User: The target is the quinol monooxygenase YgiN: MTIPLVAIFVAKPGAEEKLETLFRGAIATTLKEEGCISYQLNRDLDQPRRFVWTEEWESRELLDKHIAAPHITALLTEIPDLVESAEVIPLGKIDGGAA

The starting binder is a nanobody: EVQLVESGGGVVQPGGSLRLSCAASGFTISYRILYWYRQAAGIERELIAAIVTTGPIKYVDSVKGRFTISRDNSENTMYLQMNSLRAEDTGLYYCATLGPVRGRGGGRYWGQGTLVTVSS

Structure prediction before any mutation:
Amino acid sequence: MTIPLVAIFVAKPGAEEKLETLFRGAIATTLKEEGCISYQLNRDLDQPRRFVWTEEWESRELLDKHIAAPHITALLTEIPDLVESAEVIPLGKIDGGAA
Amino acid sequence: EVQLVESGGGVVQPGGSLRLSCAASGFTISYRILYWYRQAAGIERELIAAIVTTGPIKYVDSVKGRFTISRDNSENTMYLQMNSLRAEDTGLYYCATLGPVRGRGGGRYWGQGTLVTVSS
């Protein structure tokens, strides 16, 4: 069963543009990874410093391989300087969705 | 409530070893990014190592090859193995994580620190 994931990052005040640039840099490589079903960067419409990734991966193992990938680990080392909060929430599907 | 508690600090001679622990409560450490920082007297806290669920992702050059960050999810605990200690490693060692925003402190969570003193 595939693994949906939500990752939520709140940028420090004034770091929004730099954080978005960093995040955009990960997209093309991630979309080519084995197991990547979707990889979408979103911004909270009501909280301008809050970025939300909505992702889906074919398996927990392929998600873990993504987290270990060099382009992601490089990105994650910059995170403490740019964000004030972070949550990574792997999910299990219960019901719903389009066929 | 998110809490982080460091332990394992002490006085050690140059070249010695210490193992620091960071016990987490109020959350599971699974997909958290976890950090070790250190603070020498009169200096800002310095990030020295970071770890994600799949393993270490960062060591600052001054500790690379001497320090090893690790985690044990079943104990909900992060560790820092410090070998070949030097006088410049003296300071307060803090573990930290990022989580949800809470009050004016934002989403940064710190332990209270454990003191490491390297002296001859």

Where do they meet?

Expert: The site spans a helical region of YgiN, from R60 to around P80, and the neighbouring strand, E84 to P90. The binder's CDR2 lies on the helical part, CDR3 follows the strand, and Y31 in CDR1 bridges the two. Residues are numbered sequentially along each chain, not by an antibody scheme. All structures and binding effects here are inferred by computation, not observed.

User: What does L98→Y, in the binder's CDR3, do?

Expert: This candidate ranks far lower than the start. The leucine rests against target S85 and A86. A tyrosine may be too bulky there, but the variant has no reliable model to confirm that.

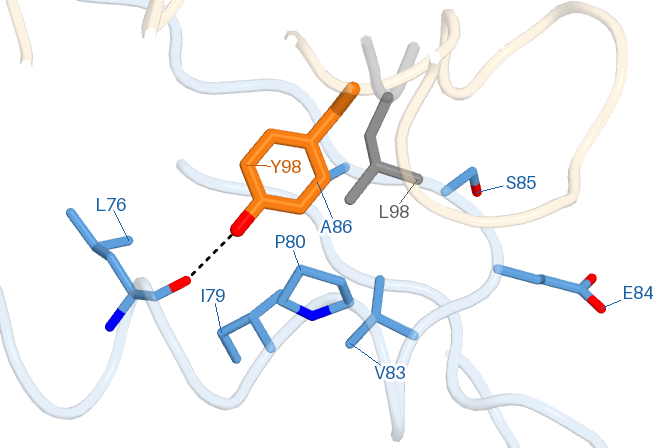
L98→Y near target I79, P80 and V83 to A86, with the old side chain gray, the new one orange and target residues blue. These views use one predicted model apiece and draw its polar contacts as dashes; the text goes by what most predictions agree on, which may be fewer bonds.

User: And T54→Y, in CDR2?

Expert: Predicted affinity falls. The threonine sits against target D64 and A68, where a large ring might fit poorly, though the tyrosine's placement is uncertain.

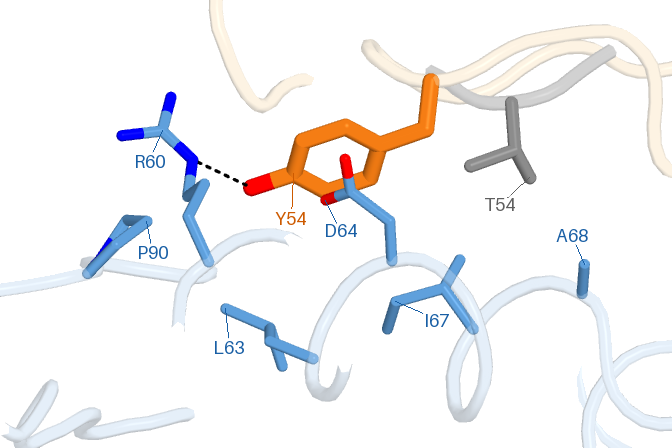
T54→Y beside target D64, I67 and A68.

User: What about G99→M, in CDR3?

Expert: The predicted effect is negative. The glycine's backbone hydrogen-bonds to that of target A86. A side chain could hinder this close approach, but the mutant complex is too uncertain to tell.

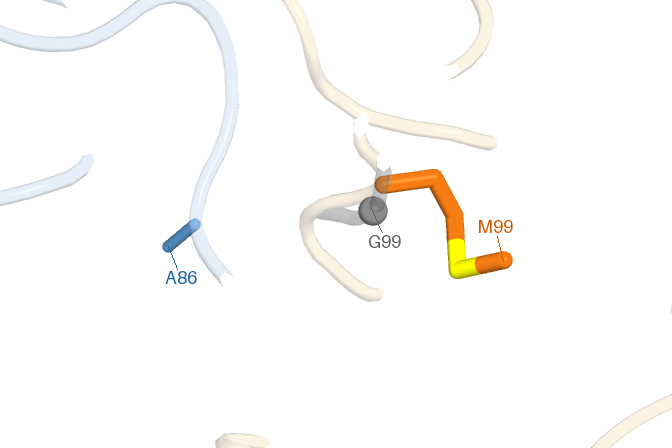
G99→M with target A86.

User: How does G107→N, in the same loop, fare?

Expert: It ranks lower, so the start remains the incumbent. G107 makes a backbone hydrogen bond with target E84, perhaps in a conformation that suits glycine. No dependable structure shows what asparagine does instead.

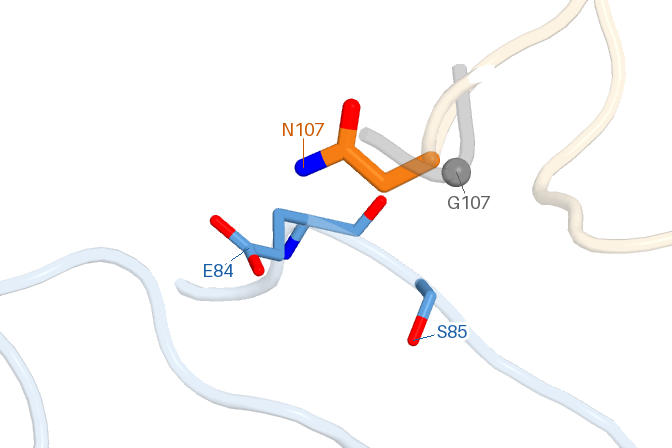
G107→N near target E84 and S85, with the variant laid onto the earlier design's pose.

User: What happens with G55→V, in CDR2?

Expert: Predicted affinity rises, and this candidate becomes the incumbent. The glycine has no lasting contact, whereas valine meets target A68, plausibly covering a small hydrophobic spot on the helix. Elsewhere, binder V52 gains contact with target L76, and binder Y31 takes over from T54 in packing against target D64.

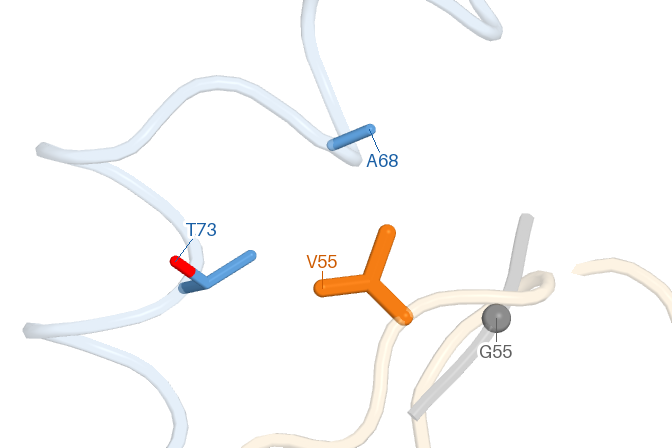
G55→V with target A68 and T73.

User: And S30→P/G106→N, in CDR1 and CDR3?

Expert: The ranking is essentially unchanged, and neither mutation is kept. Serine 30 has no stable partner, and proline only grazes target R60. Position 106 just brushes target E84 with either residue, so the interface gains little.

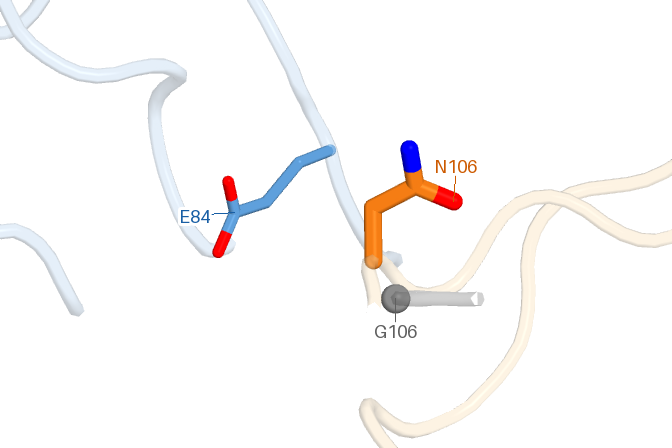
G106→N beside target E84.

User: What does T53→L do in CDR2?

Expert: It ranks higher and joins V55 in the incumbent. Threonine contacts target I67, while leucine reaches both I67 and D64. The longer nonpolar side chain probably covers the helix surface more fully.

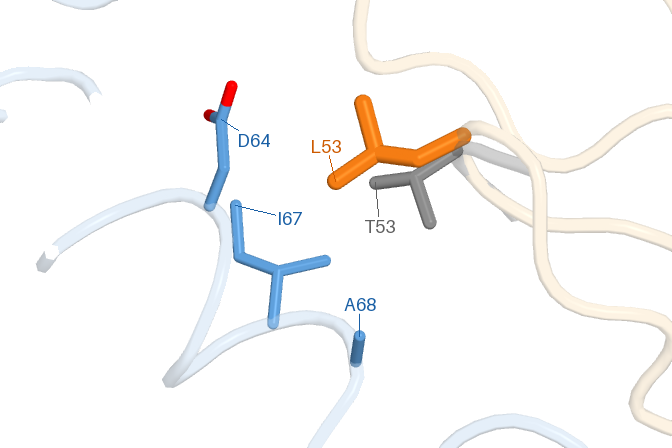
T53→L with target D64, I67 and A68.

User: How about P100→Y, in CDR3?

Expert: The mutation has a negative predicted effect. Both residues lie against target E87, and binder V101 even gains contact with target S85, so the contacts don't explain the drop. Proline's rigidity may help shape the loop.

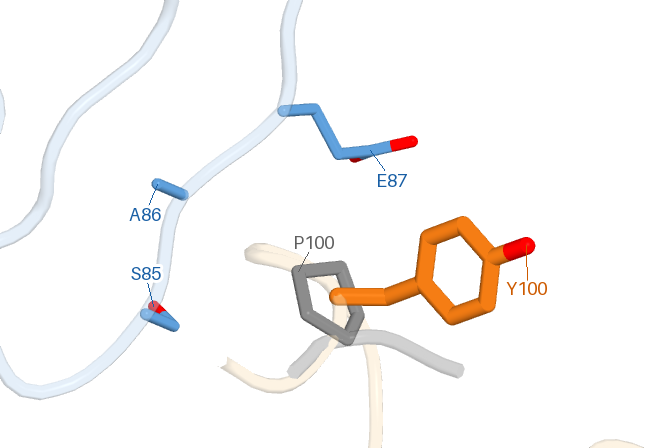
P100→Y beside target S85, A86 and E87.

User: And L53→F/G106→N together?

Expert: Predicted affinity falls. Phenylalanine touches target D64 and I67, as leucine does. Asparagine hydrogen-bonds to target E84 and S85, which glycine only skims, and binder L98 gains contact with S85. However, binder I33 loses target L76. Since G106→N is also part of the earlier neutral pair, the ring at 53 is the likelier cause, but neither mutation is isolated.

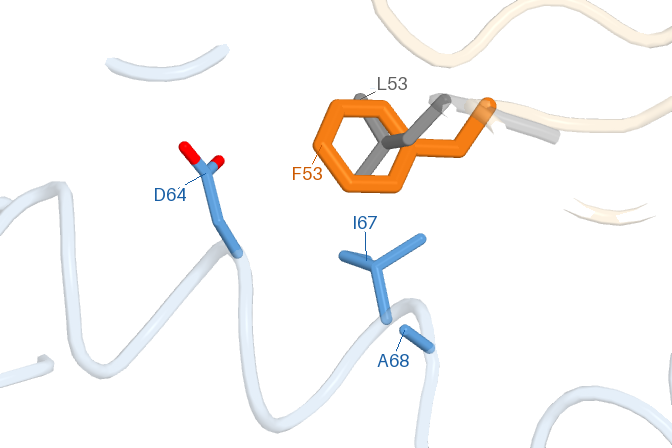
L53→F with target D64, I67 and A68.

User: What does L98→Y do now that V55 and L53 are present?

Expert: It ranks lower than the incumbent. Here leucine makes only glancing contacts, while tyrosine presses on target I79 and V83 to A86 and hydrogen-bonds to the V83 backbone. Binder K58 also gains target T77. Yet binder I33 loses target I79, and binder G99 loses its backbone bond to A86. The ring seems to make its contacts at the expense of the loop's pairing with the strand.

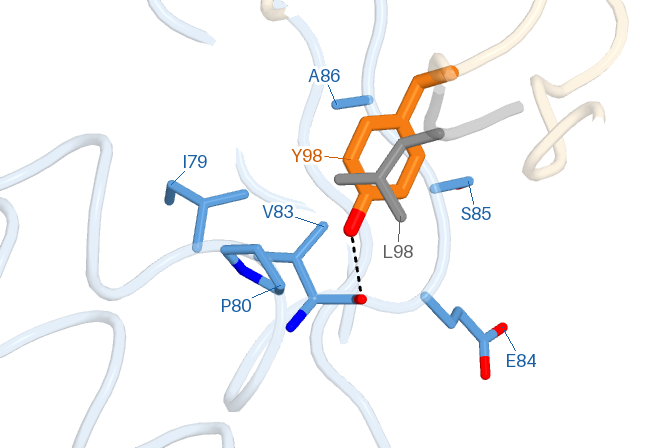
L98→Y among target I79, P80 and V83 to A86.

User: What about Y31→H/G106→H, in CDR1 and CDR3?

Expert: The predicted effect is positive, and both mutations enter the incumbent. Y31 hydrogen-bonds to target R60 and D64 and lies across helix and strand. H31 instead sits along target E87, V88 and I89, bonding backbone to backbone with V88. H106 rests on target E84, which glycine scarcely reaches.

The whole binder shifts: its I33, V52 and L53 all gain target V88, while I33 leaves L76 and I79, and L53 leaves D64. Closer engagement of the strand may explain the gain, but neither mutation can be credited alone.

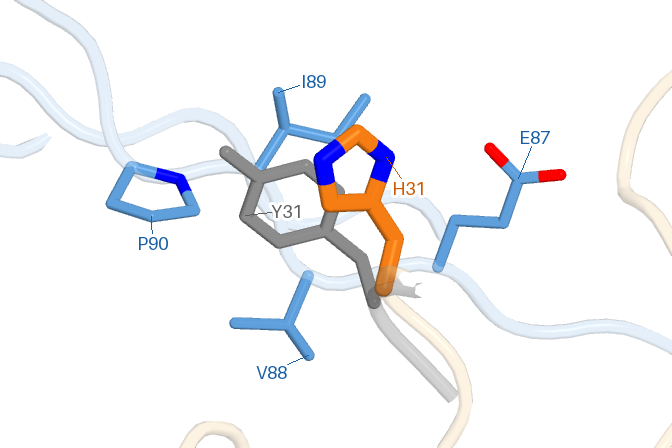
Y31→H beside target E87 to P90, with the old binder laid onto the new pose.

User: How does R108→K, in CDR3, compare?

Expert: Predicted affinity holds about level, and arginine stays. Both residues lean on target P80. Lysine gives up the hydrogen bond to the P80 backbone but also avoids arginine's closeness to the positive charge of target K12, so the effects may cancel.

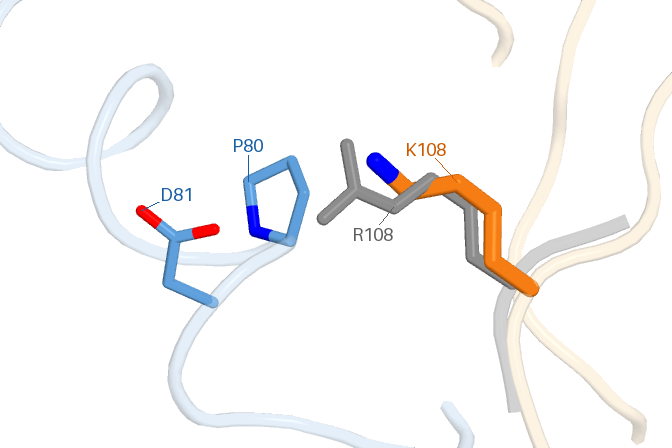
R108→K with target P80 and D81.

User: And reverting position 53, with L53→T?

Expert: That candidate ranks lower. In the shifted pose, leucine touches target I67, V88 and P90, while threonine retains only P90. Binder H31 also stops packing against target V88, V101 loses target I8, and P100 trades its backbone hydrogen bond to S85 for contact with E87. Leucine appears to fill the hydrophobic space between helix and strand better.

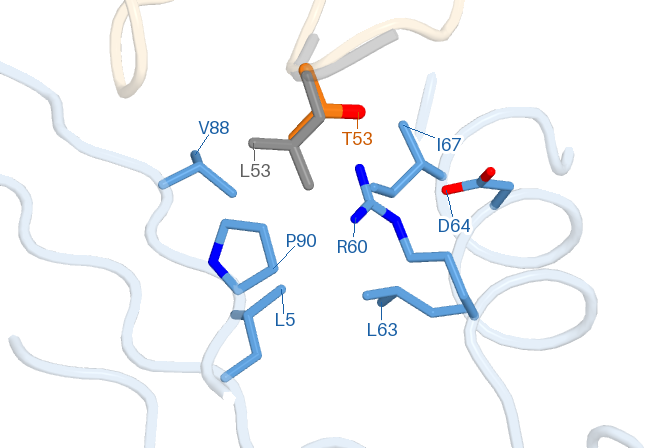
L53→T among target residues including I67, V88 and P90.

User: What does H31→N do?

Expert: The predicted effect is neutral, so the incumbent keeps histidine. Asparagine preserves the backbone bond to target V88 and the packing against V88 and I89. Its contact with E87 lapses, while binder L98 gains target A86. This suggests that the backbone pairing matters more than the histidine ring.

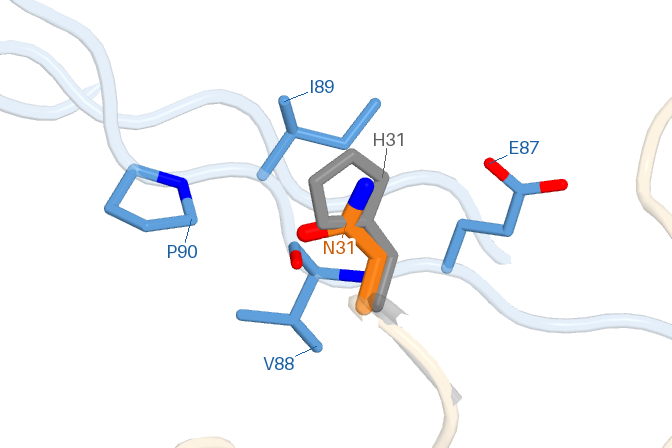
H31→N beside target E87 to P90.

User: What about L53→T/I57→H, both in CDR2?

Expert: Predicted affinity falls steeply. Of leucine's partners, threonine keeps only target V88. Isoleucine 57 rests on target T73 and L76, whereas histidine finds no stable contact. Other losses include binder V55's contact with target A68 and H31's packing against V88. Since L53→T alone costs less, removing the aliphatic side chain at 57 probably adds to the damage.

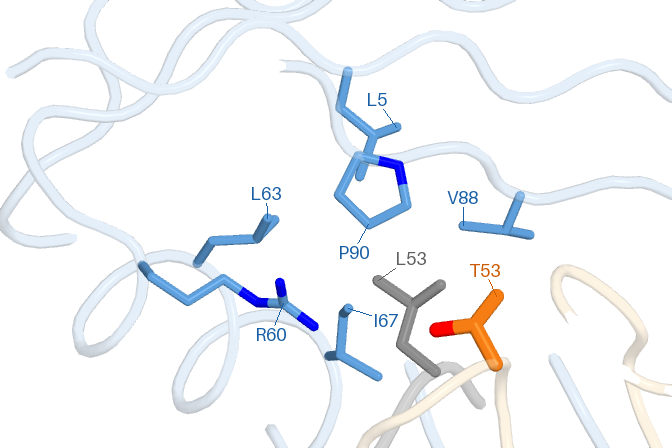
L53→T near target L63, I67, V88 and P90.

User: And V101→G, in CDR3?

Expert: It ranks about the same, and valine is retained. Valine contacts target I8 and S85 to E87, and its backbone hydrogen-bonds to R50. Glycine keeps none of this, and binder G99, P100 and G107 lose backbone bonds to target A86, S85 and E84, respectively. Meanwhile, binder L98 gains a backbone bond with A86 and packs against A86 and I79. That may compensate, though the contacts don't fully explain so little change.

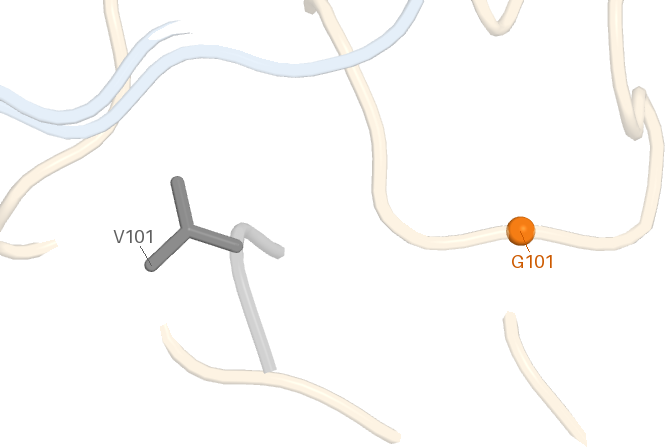
V101→G, with the old binder laid onto the new pose and no target residue close enough to be drawn.

User: Which design ranks highest overall?

Expert: The one carrying Y31→H/T53→L/G55→V/G106→H, which ranks far higher than the start and has a confidently modelled interface. Its sequence is: EVQLVESGGGVVQPGGSLRLSCAASGFTISHRILYWYRQAAGIERELIAAIVLTVPIKYVDSVKGRFTISRDNSENTMYLQMNSLRAEDTGLYYCATLGPVRGRGHGRYWGQGTLVTVSS

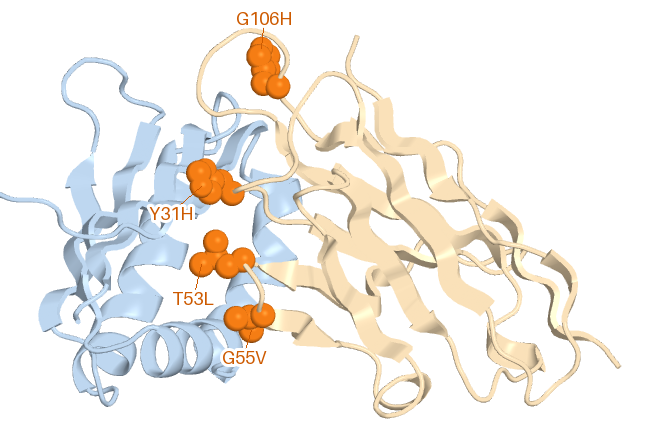
The whole final complex, with the target pale blue, the binder pale orange and side chains that differ from the start as orange spheres.

User: What does this target want from a binder?

Expert: The predictions favor aliphatic side chains in CDR2: leucine at 53 against target I67, V88 and P90, valine at 55 against A68, and probably isoleucine at 57 against T73 and L76.

Along the strand, they favor backbone hydrogen bonds, from binder position 31 to target V88 and from G99 and G107 to the stretch from E84 to A86. Histidine and asparagine serve about equally at 31, while histidine at 106 is supported only together with the change at 31. Position 108 accepts arginine or lysine, and 101 tolerates glycine.

They disfavor tyrosine at binder positions 54, 98 and 100, methionine at 99, asparagine at 107, threonine at 53, and probably phenylalanine at 53 and histidine at 57. Extra contacts alone don't raise predicted affinity, since a bulky residue can gain them while disturbing those of its neighbours.